Student: The target is a PRC-barrel domain containing protein from Streptomyces.

Target sequence: MSTDEPATPWQPQIGETVRDTVGKRVGRVVDRTYGRYWLRPLGGGIEWDVPAADLLPVTAADLLSTAVAEANERSSNGAAT

Starting antibody Fv: VH: QVQLVQSGAEVKKPGSSVKVSCKASGGTFRRNAFSWVRQAPGQGLEWMGWIMPEDGDTNYAQKFQGRVIITADESSNTAYMELNSLKSEDTAVYYCAKDHRYTTDPSGRRVSGEKVIWGQGTMVTVSS VL: DIVLTQTPLSLPVSLGDQASISCRSSQSIDDSNGYTYLHWYLQKPGQSPKLLIYKVSNRASGVPDRFSGSGSGTDFTLKISRVEAEDLGVYFCSQIDYGDRVTFGAGTKLELK

Modelled complex:
Amino acid sequence: MSTDEPATPWQPQIGETVRDTVGKRVGRVVDRTYGRYWLRPLGGGIEWDVPAADLLPVTAADLLSTAVAEANERSSNGAAT
Amino acid sequence: QVQLVQSGAEVKKPGSSVKVSCKASGGTFRRNAFSWVRQAPGQGLEWMGWIMPEDGDTNYAQKFQGRVIITADESSNTAYMELNSLKSEDTAVYYCAKDHRYTTDPSGRRVSGEKVIWGQGTMVTVSS
Amino acid sequence: DIVLTQTPLSLPVSLGDQASISCRSSQSIDDSNGYTYLHWYLQKPGQSPKLLIYKVSNRASGVPDRFSGSGSGTDFTLKISRVEAEDLGVYFCSQIDYGDRVTFGAGTKLELK
């Protein structure tokens, strides 16, 4: 029976952390309008919008990479480029 | 600050086409949806469609599908609406509206502000 | 398409009155995550519409707190606690559905008795 039905596409929910595959970053969904989702950086900052087609659920690797990037950024903030 | 300035009034004959422009200034252009809404004399508001300039995606109201073409030109920050095969019932004021992305405070938090900014309207009169 | 029905279509008032305008949708417009994209606009004579309330109950910038919105599901209300002369005009509700298609109510004209 259910094998002939298309799978329900994943859709982001308000409050969900998602991956912006084009912008290569993670954000929390705070709004949706005009086929786009508005994301907030996990550490705060300027919100940006992403088409639904560019969003994927986060993976464990995505969460690890984000934590590593944040740790590296903290380490480098005290050094001149 | 953010302004939408539309082209001037037009008088058209039935069967012709009209192209109304909507120039945005004082804000971002490419990542904001632009909607077109019309209002016949003494009537309510009727949504025609929108465009997202960044990728050119459009969505048209079913009533106008096949007659309306909405475009955007990033180099001039201008959205356009073209309505073909004009009839007398197309006599209306045509508005563009920009979905204002947001105004943020220095911490990046979204603050209250207008979510939608409207142009001044363009009267299009269709008469024989 | 979702139909928005506004009542009343004409609302005569005296200055200082409370006013209440209803917008009913033909089907529920609540988002599965709790947001509802139901907005209210005011169009003053000779002017473009201006946003008053977005997502049911959030006042747009510069909108006085005498304006409030409420509702859920299919039934939504705009209230003005004390009508002032600058509040006269036509009020429209609007909605954006899951397909990002927009519809408007027919409008409610707020006018002096």

Tutor: Every structure and outcome here is computed, and none rests on a binding measurement.

Student: Numbering each chain sequentially, what does heavy-chain E54I do in CDR-H2?

Tutor: The starting design has no reliable pose, so E54 has no contacts to assign. The variant is superior by the score and becomes the running best. I54 rests against target R36, probably suiting the hydrocarbon stretch of that arginine.

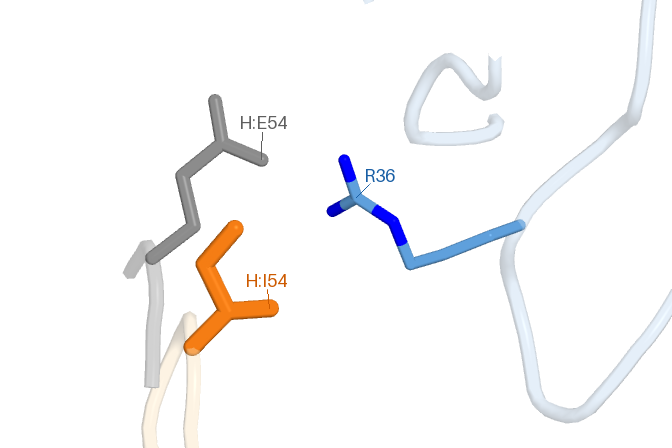
Heavy-chain E54I beside target R36, with the old side chain gray, the new one orange and target residues blue. Each close-up shows one of several predicted models, with close polar atoms joined by dashes; only those that persist from model to model count as bonds in the text.

Student: What about heavy-chain R110L + light-chain Y37F?

Tutor: R110, in CDR-H3, forms a salt bridge with target E47. Y37, in CDR-L1, hydrogen-bonds to target D31 and the backbone of R32, and packs against R32. The modelled interaction gets weaker, so both are dropped. L110 makes a backbone hydrogen bond to E47, F37 keeps only the packing, and heavy-chain R101 loses its salt bridge to D31. Losing polar partners for the target's acids probably hurts, though either mutation could be responsible.

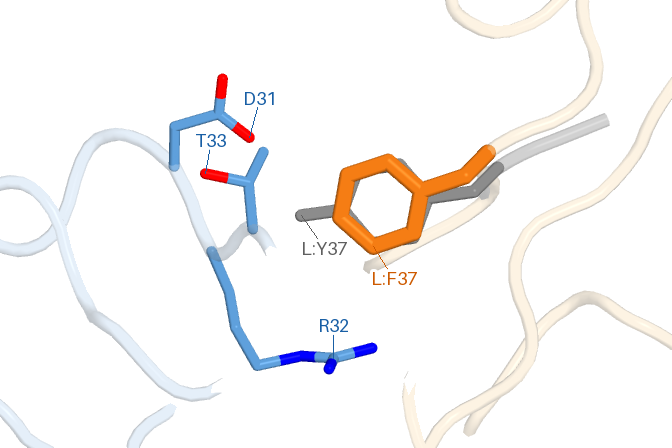
Light-chain Y37F with target D31, R32 and T33.

Student: And heavy-chain D99P, in CDR-H3?

Tutor: D99 hydrogen-bonds to target Y34 and lies against it. Proline is predicted to be harmful and is discarded. No reliable pose remains; proline cannot make the side-chain hydrogen bond and may distort the loop's base.

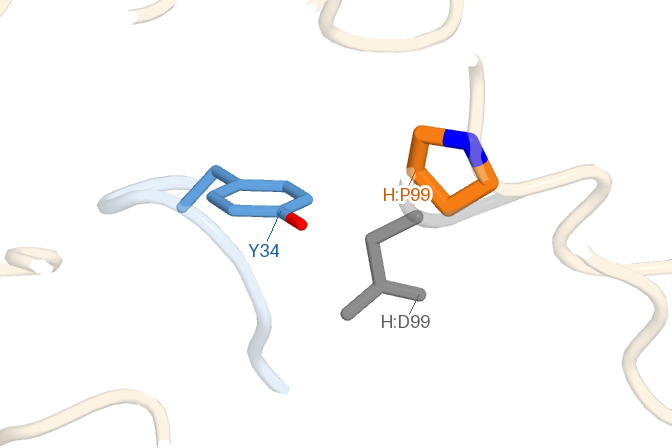
Heavy-chain D99P with target Y34.

Student: How does heavy-chain I54V compare?

Tutor: I54 leans on target R36. The change is predicted to be harmless but brings no gain, so isoleucine stays. Valine still reaches R36, suggesting that the extra carbon matters little, although light-chain Y37 stops packing against target R32.

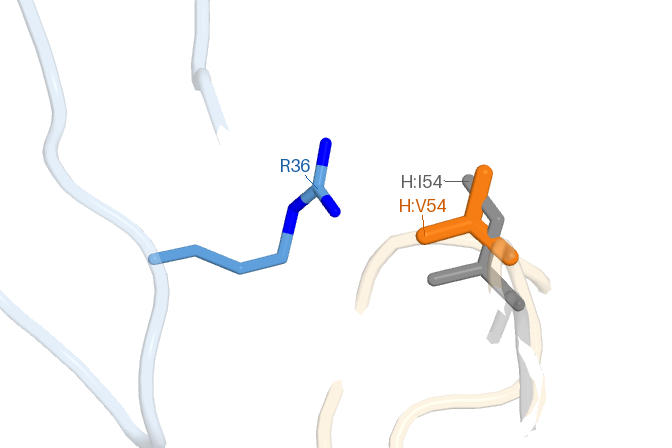
Heavy-chain I54V with target R36.

Student: What happens with light-chain Y37H?

Tutor: The tyrosine hydrogen-bonds to target D31 and the R32 backbone, and lies against R32. The modelled interaction gets stronger, making this the running best. Histidine keeps both hydrogen bonds and packs against target T33 instead, while heavy-chain I54 loses touch with R36. A smaller ring that can still hydrogen-bond may fit this strand better.

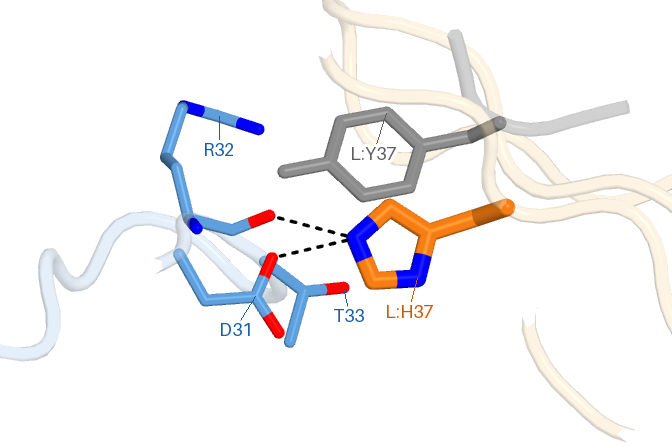
Light-chain Y37H with target D31, R32 and T33.

Student: And heavy-chain A33Y, in CDR-H1?

Tutor: A33 sits against target Y34. This variant is far inferior by the score, so alanine stays. The model finds no dependable pose, probably because a large ring crowds the space that Y34 occupies.

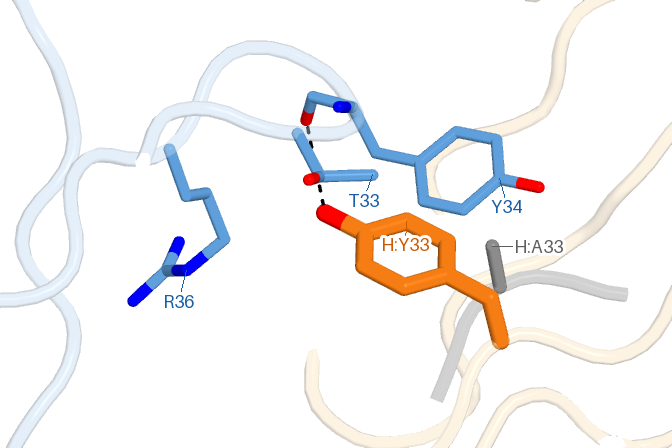
Heavy-chain A33Y with target T33, Y34 and R36.

Student: What of heavy-chain D55W + R110Q with light-chain I96H + D100M?

Tutor: D55 forms a salt bridge with target R36, while R110 now has no steady contact. In CDR-L3, I96 and D100 both touch target Y34; D100 also pairs with R32 and hydrogen-bonds to the backbone of Y34 and G35. The set is predicted to be very harmful and is rejected. The pose becomes unreliable. Removing two acids that face arginines is a plausible cause, but no mutation is isolated.

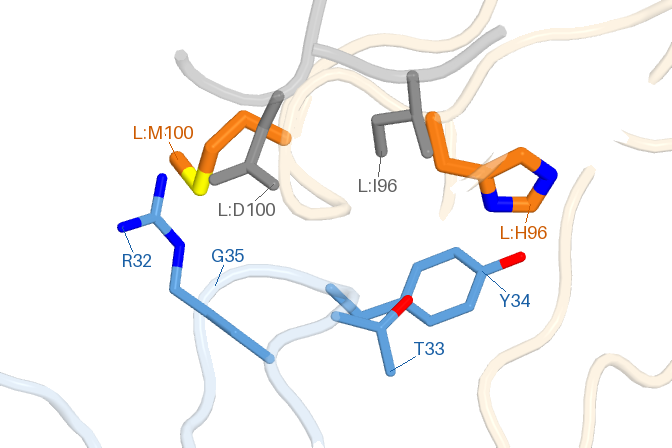
Light-chain D100M and I96H with target R32, T33, Y34 and G35.

Student: How about light-chain Y35N + Y98F?

Tutor: Y35 only grazes target I14 and D31. Y98 packs against target R32 and makes a backbone hydrogen bond to it. The pair is inferior by the score, and both tyrosines stay. N35 gains hydrogen bonds to D31 and the backbone of target V30, while F98 keeps the backbone bond without the packing. Extra hydrogen bonds evidently need not improve a design.

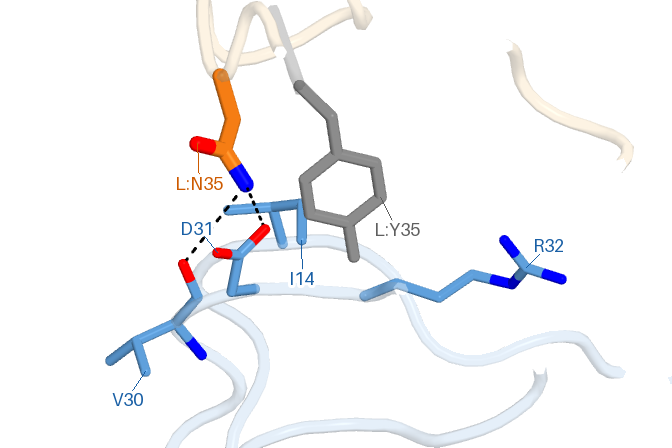
Light-chain Y35N with target I14, V30, D31 and R32, the old binder overlaid on the new pose.

Student: What does light-chain I96V do?

Tutor: I96 packs against target Y34. The modelled interaction gets much weaker, so valine is rejected. It makes no steady contact, although heavy-chain R110 regains its salt bridge to target E47. Valine is probably too short to reach Y34.

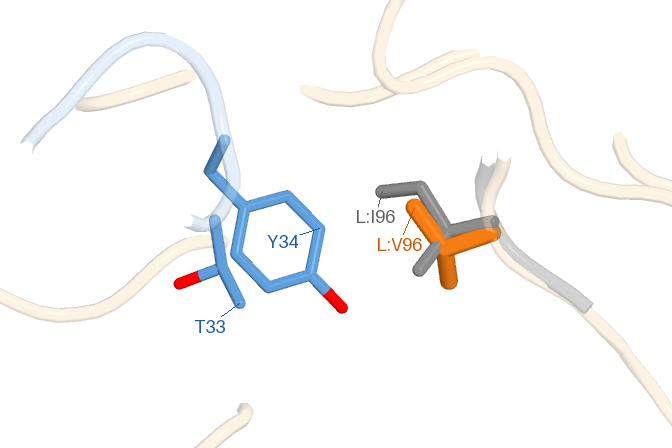
Light-chain I96V with target T33 and Y34.

Student: And heavy-chain D99F + light-chain I96Q?

Tutor: Both old residues lie against target Y34, and D99 also hydrogen-bonds to it. The pair is predicted to be helpful and enters the running best. F99 packs against target T33 and Y34, while Q96 still reaches Y34 and hydrogen-bonds to T33. Heavy-chain I54 and D55 gain packing with target R36, and T104 with target I46, though heavy-chain M52 leaves Y34. A snugger fit around T33 and Y34 may explain the gain, which belongs to the pair.

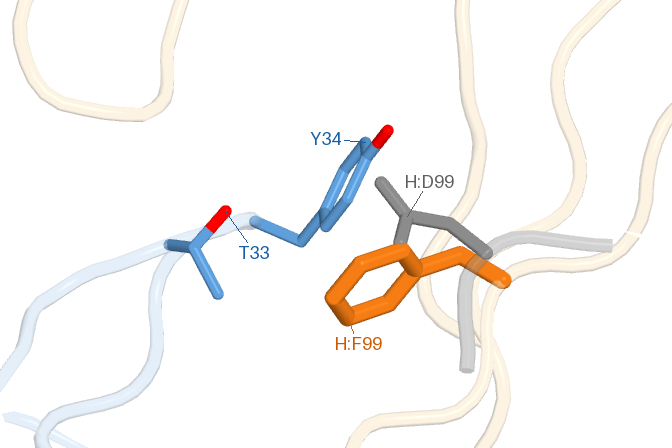
Heavy-chain D99F with target T33 and Y34.

Student: What about light-chain S32N, in CDR-L1?

Tutor: S32 has no steady contact with the target. The score is essentially unchanged, so serine stays. Asparagine finds no partner either, which probably explains this, though light-chain Y35 now touches target V30.

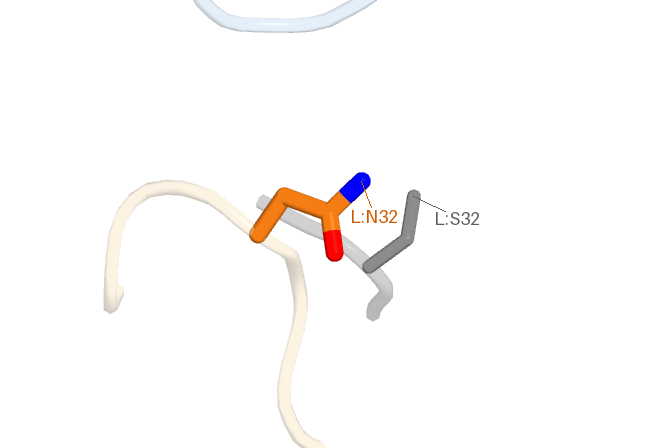
Light-chain S32N, the old binder overlaid on the new pose, with no target residue close enough to draw.

Student: How does heavy-chain R31S + W50F + F99L + S112Y fare?

Tutor: R31 pairs with target D49 while sitting near the like-charged R36. W50 packs against target Y34, F99 against T33 and Y34, and S112 just brushes target E47. The variant is far inferior by the score and is dropped. It has no trustworthy pose. Shrinking two of Y34's neighbours and removing a salt bridge could both contribute.

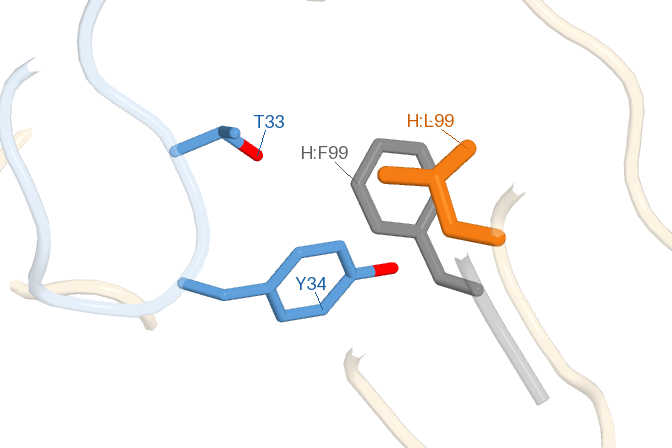
Heavy-chain F99L with target T33 and Y34.

Student: And heavy-chain D55G + light-chain N33R?

Tutor: D55 packs against target R36 and forms a salt bridge with it. N33 hydrogen-bonds to target Q13 and touches I14. The modelled interaction stays about the same, and neither is adopted. G55 has no steady contact, heavy-chain I54 leaves R36, and R33 rests against Q13, close to the like-charged target R32. The contacts don't explain why this costs so little, but the D55 bridge appears dispensable here.

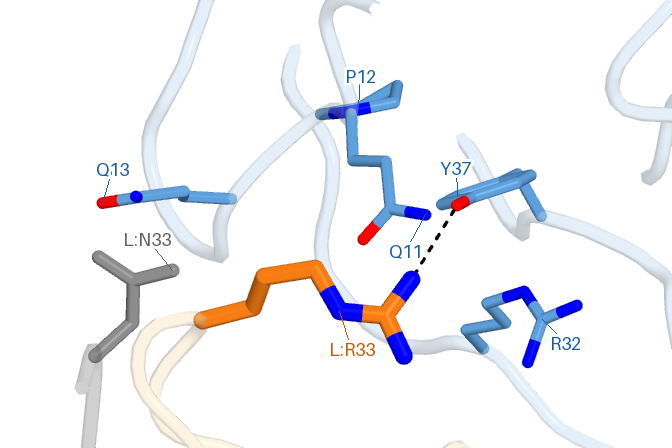
Light-chain N33R with target Q11, P12, Q13, R32 and Y37, the old binder overlaid on the new pose.

Student: What about heavy-chain R110P with light-chain S32N + H37K + G99S?

Tutor: R110 now lies against target G45 and I46, and S32 has no steady partner. H37 hydrogen-bonds to target D31 and touches T33, while G99 shares a backbone hydrogen bond with target Y34. The variant is superior by the score, and all four join the running best.

P110 keeps the packing, N32 grazes target Q13, and S99 has no steady contact. K37 forms a salt bridge with D31 and hydrogen-bonds to the target's R32 backbone. Heavy-chain R31 and S112 gain hydrogen bonds to the target's D49 backbone and E47, respectively. Lysine's charge and proline's rigidity may help, but neither is tested alone.

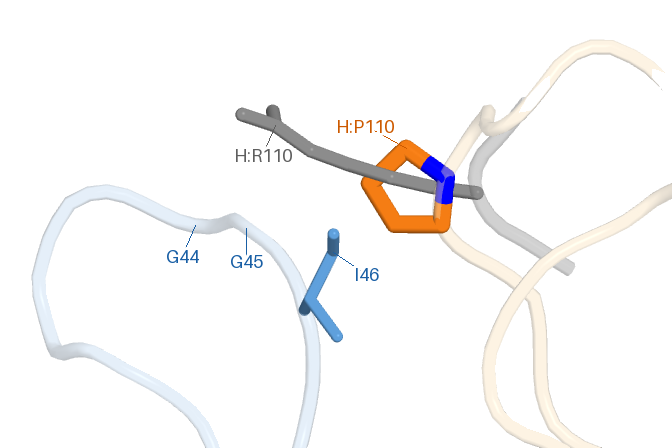
Heavy-chain R110P with target G44, G45 and I46.

Student: What does light-chain Y98R do?

Tutor: Y98 now holds target R32 only through a backbone hydrogen bond. The mutation is predicted to be harmless, without benefit, so tyrosine stays. Arginine keeps that bond, which probably depends little on the side chain.

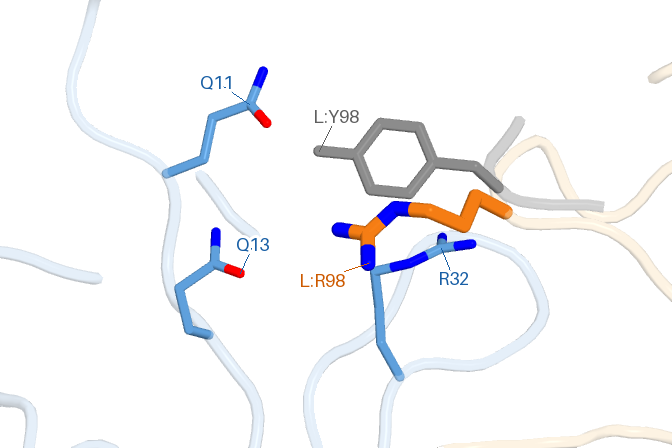
Light-chain Y98R with target Q11, Q13 and R32.

Student: And heavy-chain D55L + T103P + E114N with light-chain K55V?

Tutor: D55 packs and pairs with target R36, T103 lies against target W38 and E47, and E114 sits near the like-charged target D31. K55, in CDR-L2, forms a salt bridge with D31. The modelled interaction gets far weaker, and the set is discarded. No reliable pose survives. Losing the K55 bridge or bending CDR-H3 with this proline may be responsible, but the effects cannot be separated.

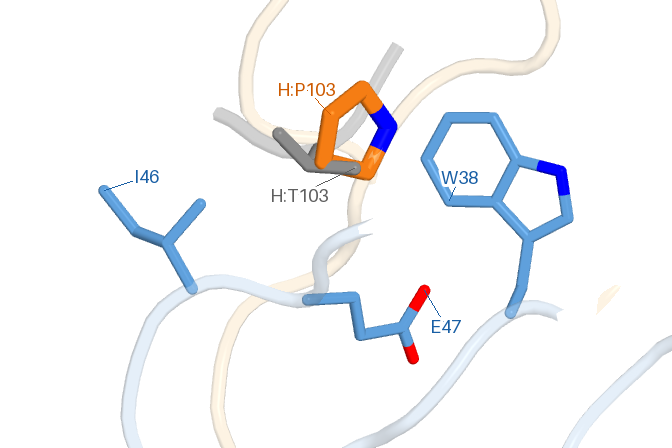
Heavy-chain T103P with target W38, I46 and E47.

Student: Which design is best overall?

Tutor: The one carrying heavy-chain E54I + D99F + R110P and light-chain S32N + Y37K + I96Q + G99S. It is far superior to the start by the score, and its predicted interface is confident.

Final sequence: VH: QVQLVQSGAEVKKPGSSVKVSCKASGGTFRRNAFSWVRQAPGQGLEWMGWIMPIDGDTNYAQKFQGRVIITADESSNTAYMELNSLKSEDTAVYYCAKFHRYTTDPSGRPVSGEKVIWGQGTMVTVSS VL: DIVLTQTPLSLPVSLGDQASISCRSSQSIDDNNGYTKLHWYLQKPGQSPKLLIYKVSNRASGVPDRFSGSGSGTDFTLKISRVEAEDLGVYFCSQQDYSDRVTFGAGTKLELK

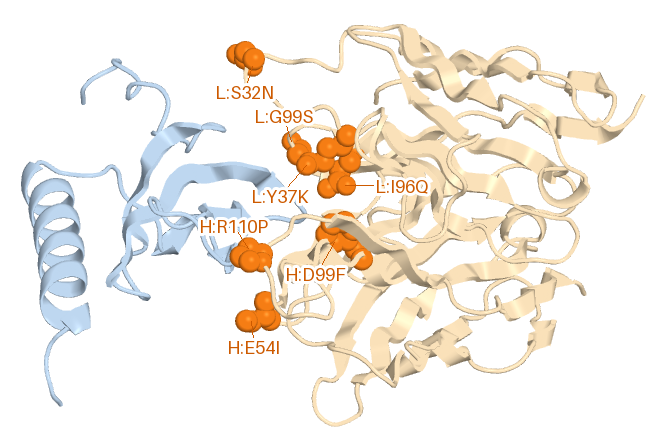
The final complex, with the target pale blue, the binder pale orange and side chains that differ from the start as orange spheres.

Student: So what does this target want from a binder?

Tutor: The predictions favor enclosing target Y34 with a small residue at heavy-chain 33, aromatics at heavy-chain 50 and 99, and a side chain long enough to reach it at light-chain 96, where glutamine also bonds to T33.

They also favor complementary charges. Target D31 takes light-chain K37 and K55 and heavy-chain R101, which also pairs with E47. Target R32 takes light-chain D100, and target D49 takes heavy-chain R31. Target R36 suits a branched hydrophobic residue at heavy-chain 54, while heavy-chain T103, T104 and P110 cover the target's W38 and G45 to E47.

On these predictions, avoid bulk at heavy-chain 33, proline at heavy-chain 99 and shortening light-chain 96 to valine. Removing hydrogen bonding at light-chain 37 or several salt bridges together also looks risky, though that evidence comes only from combined mutations.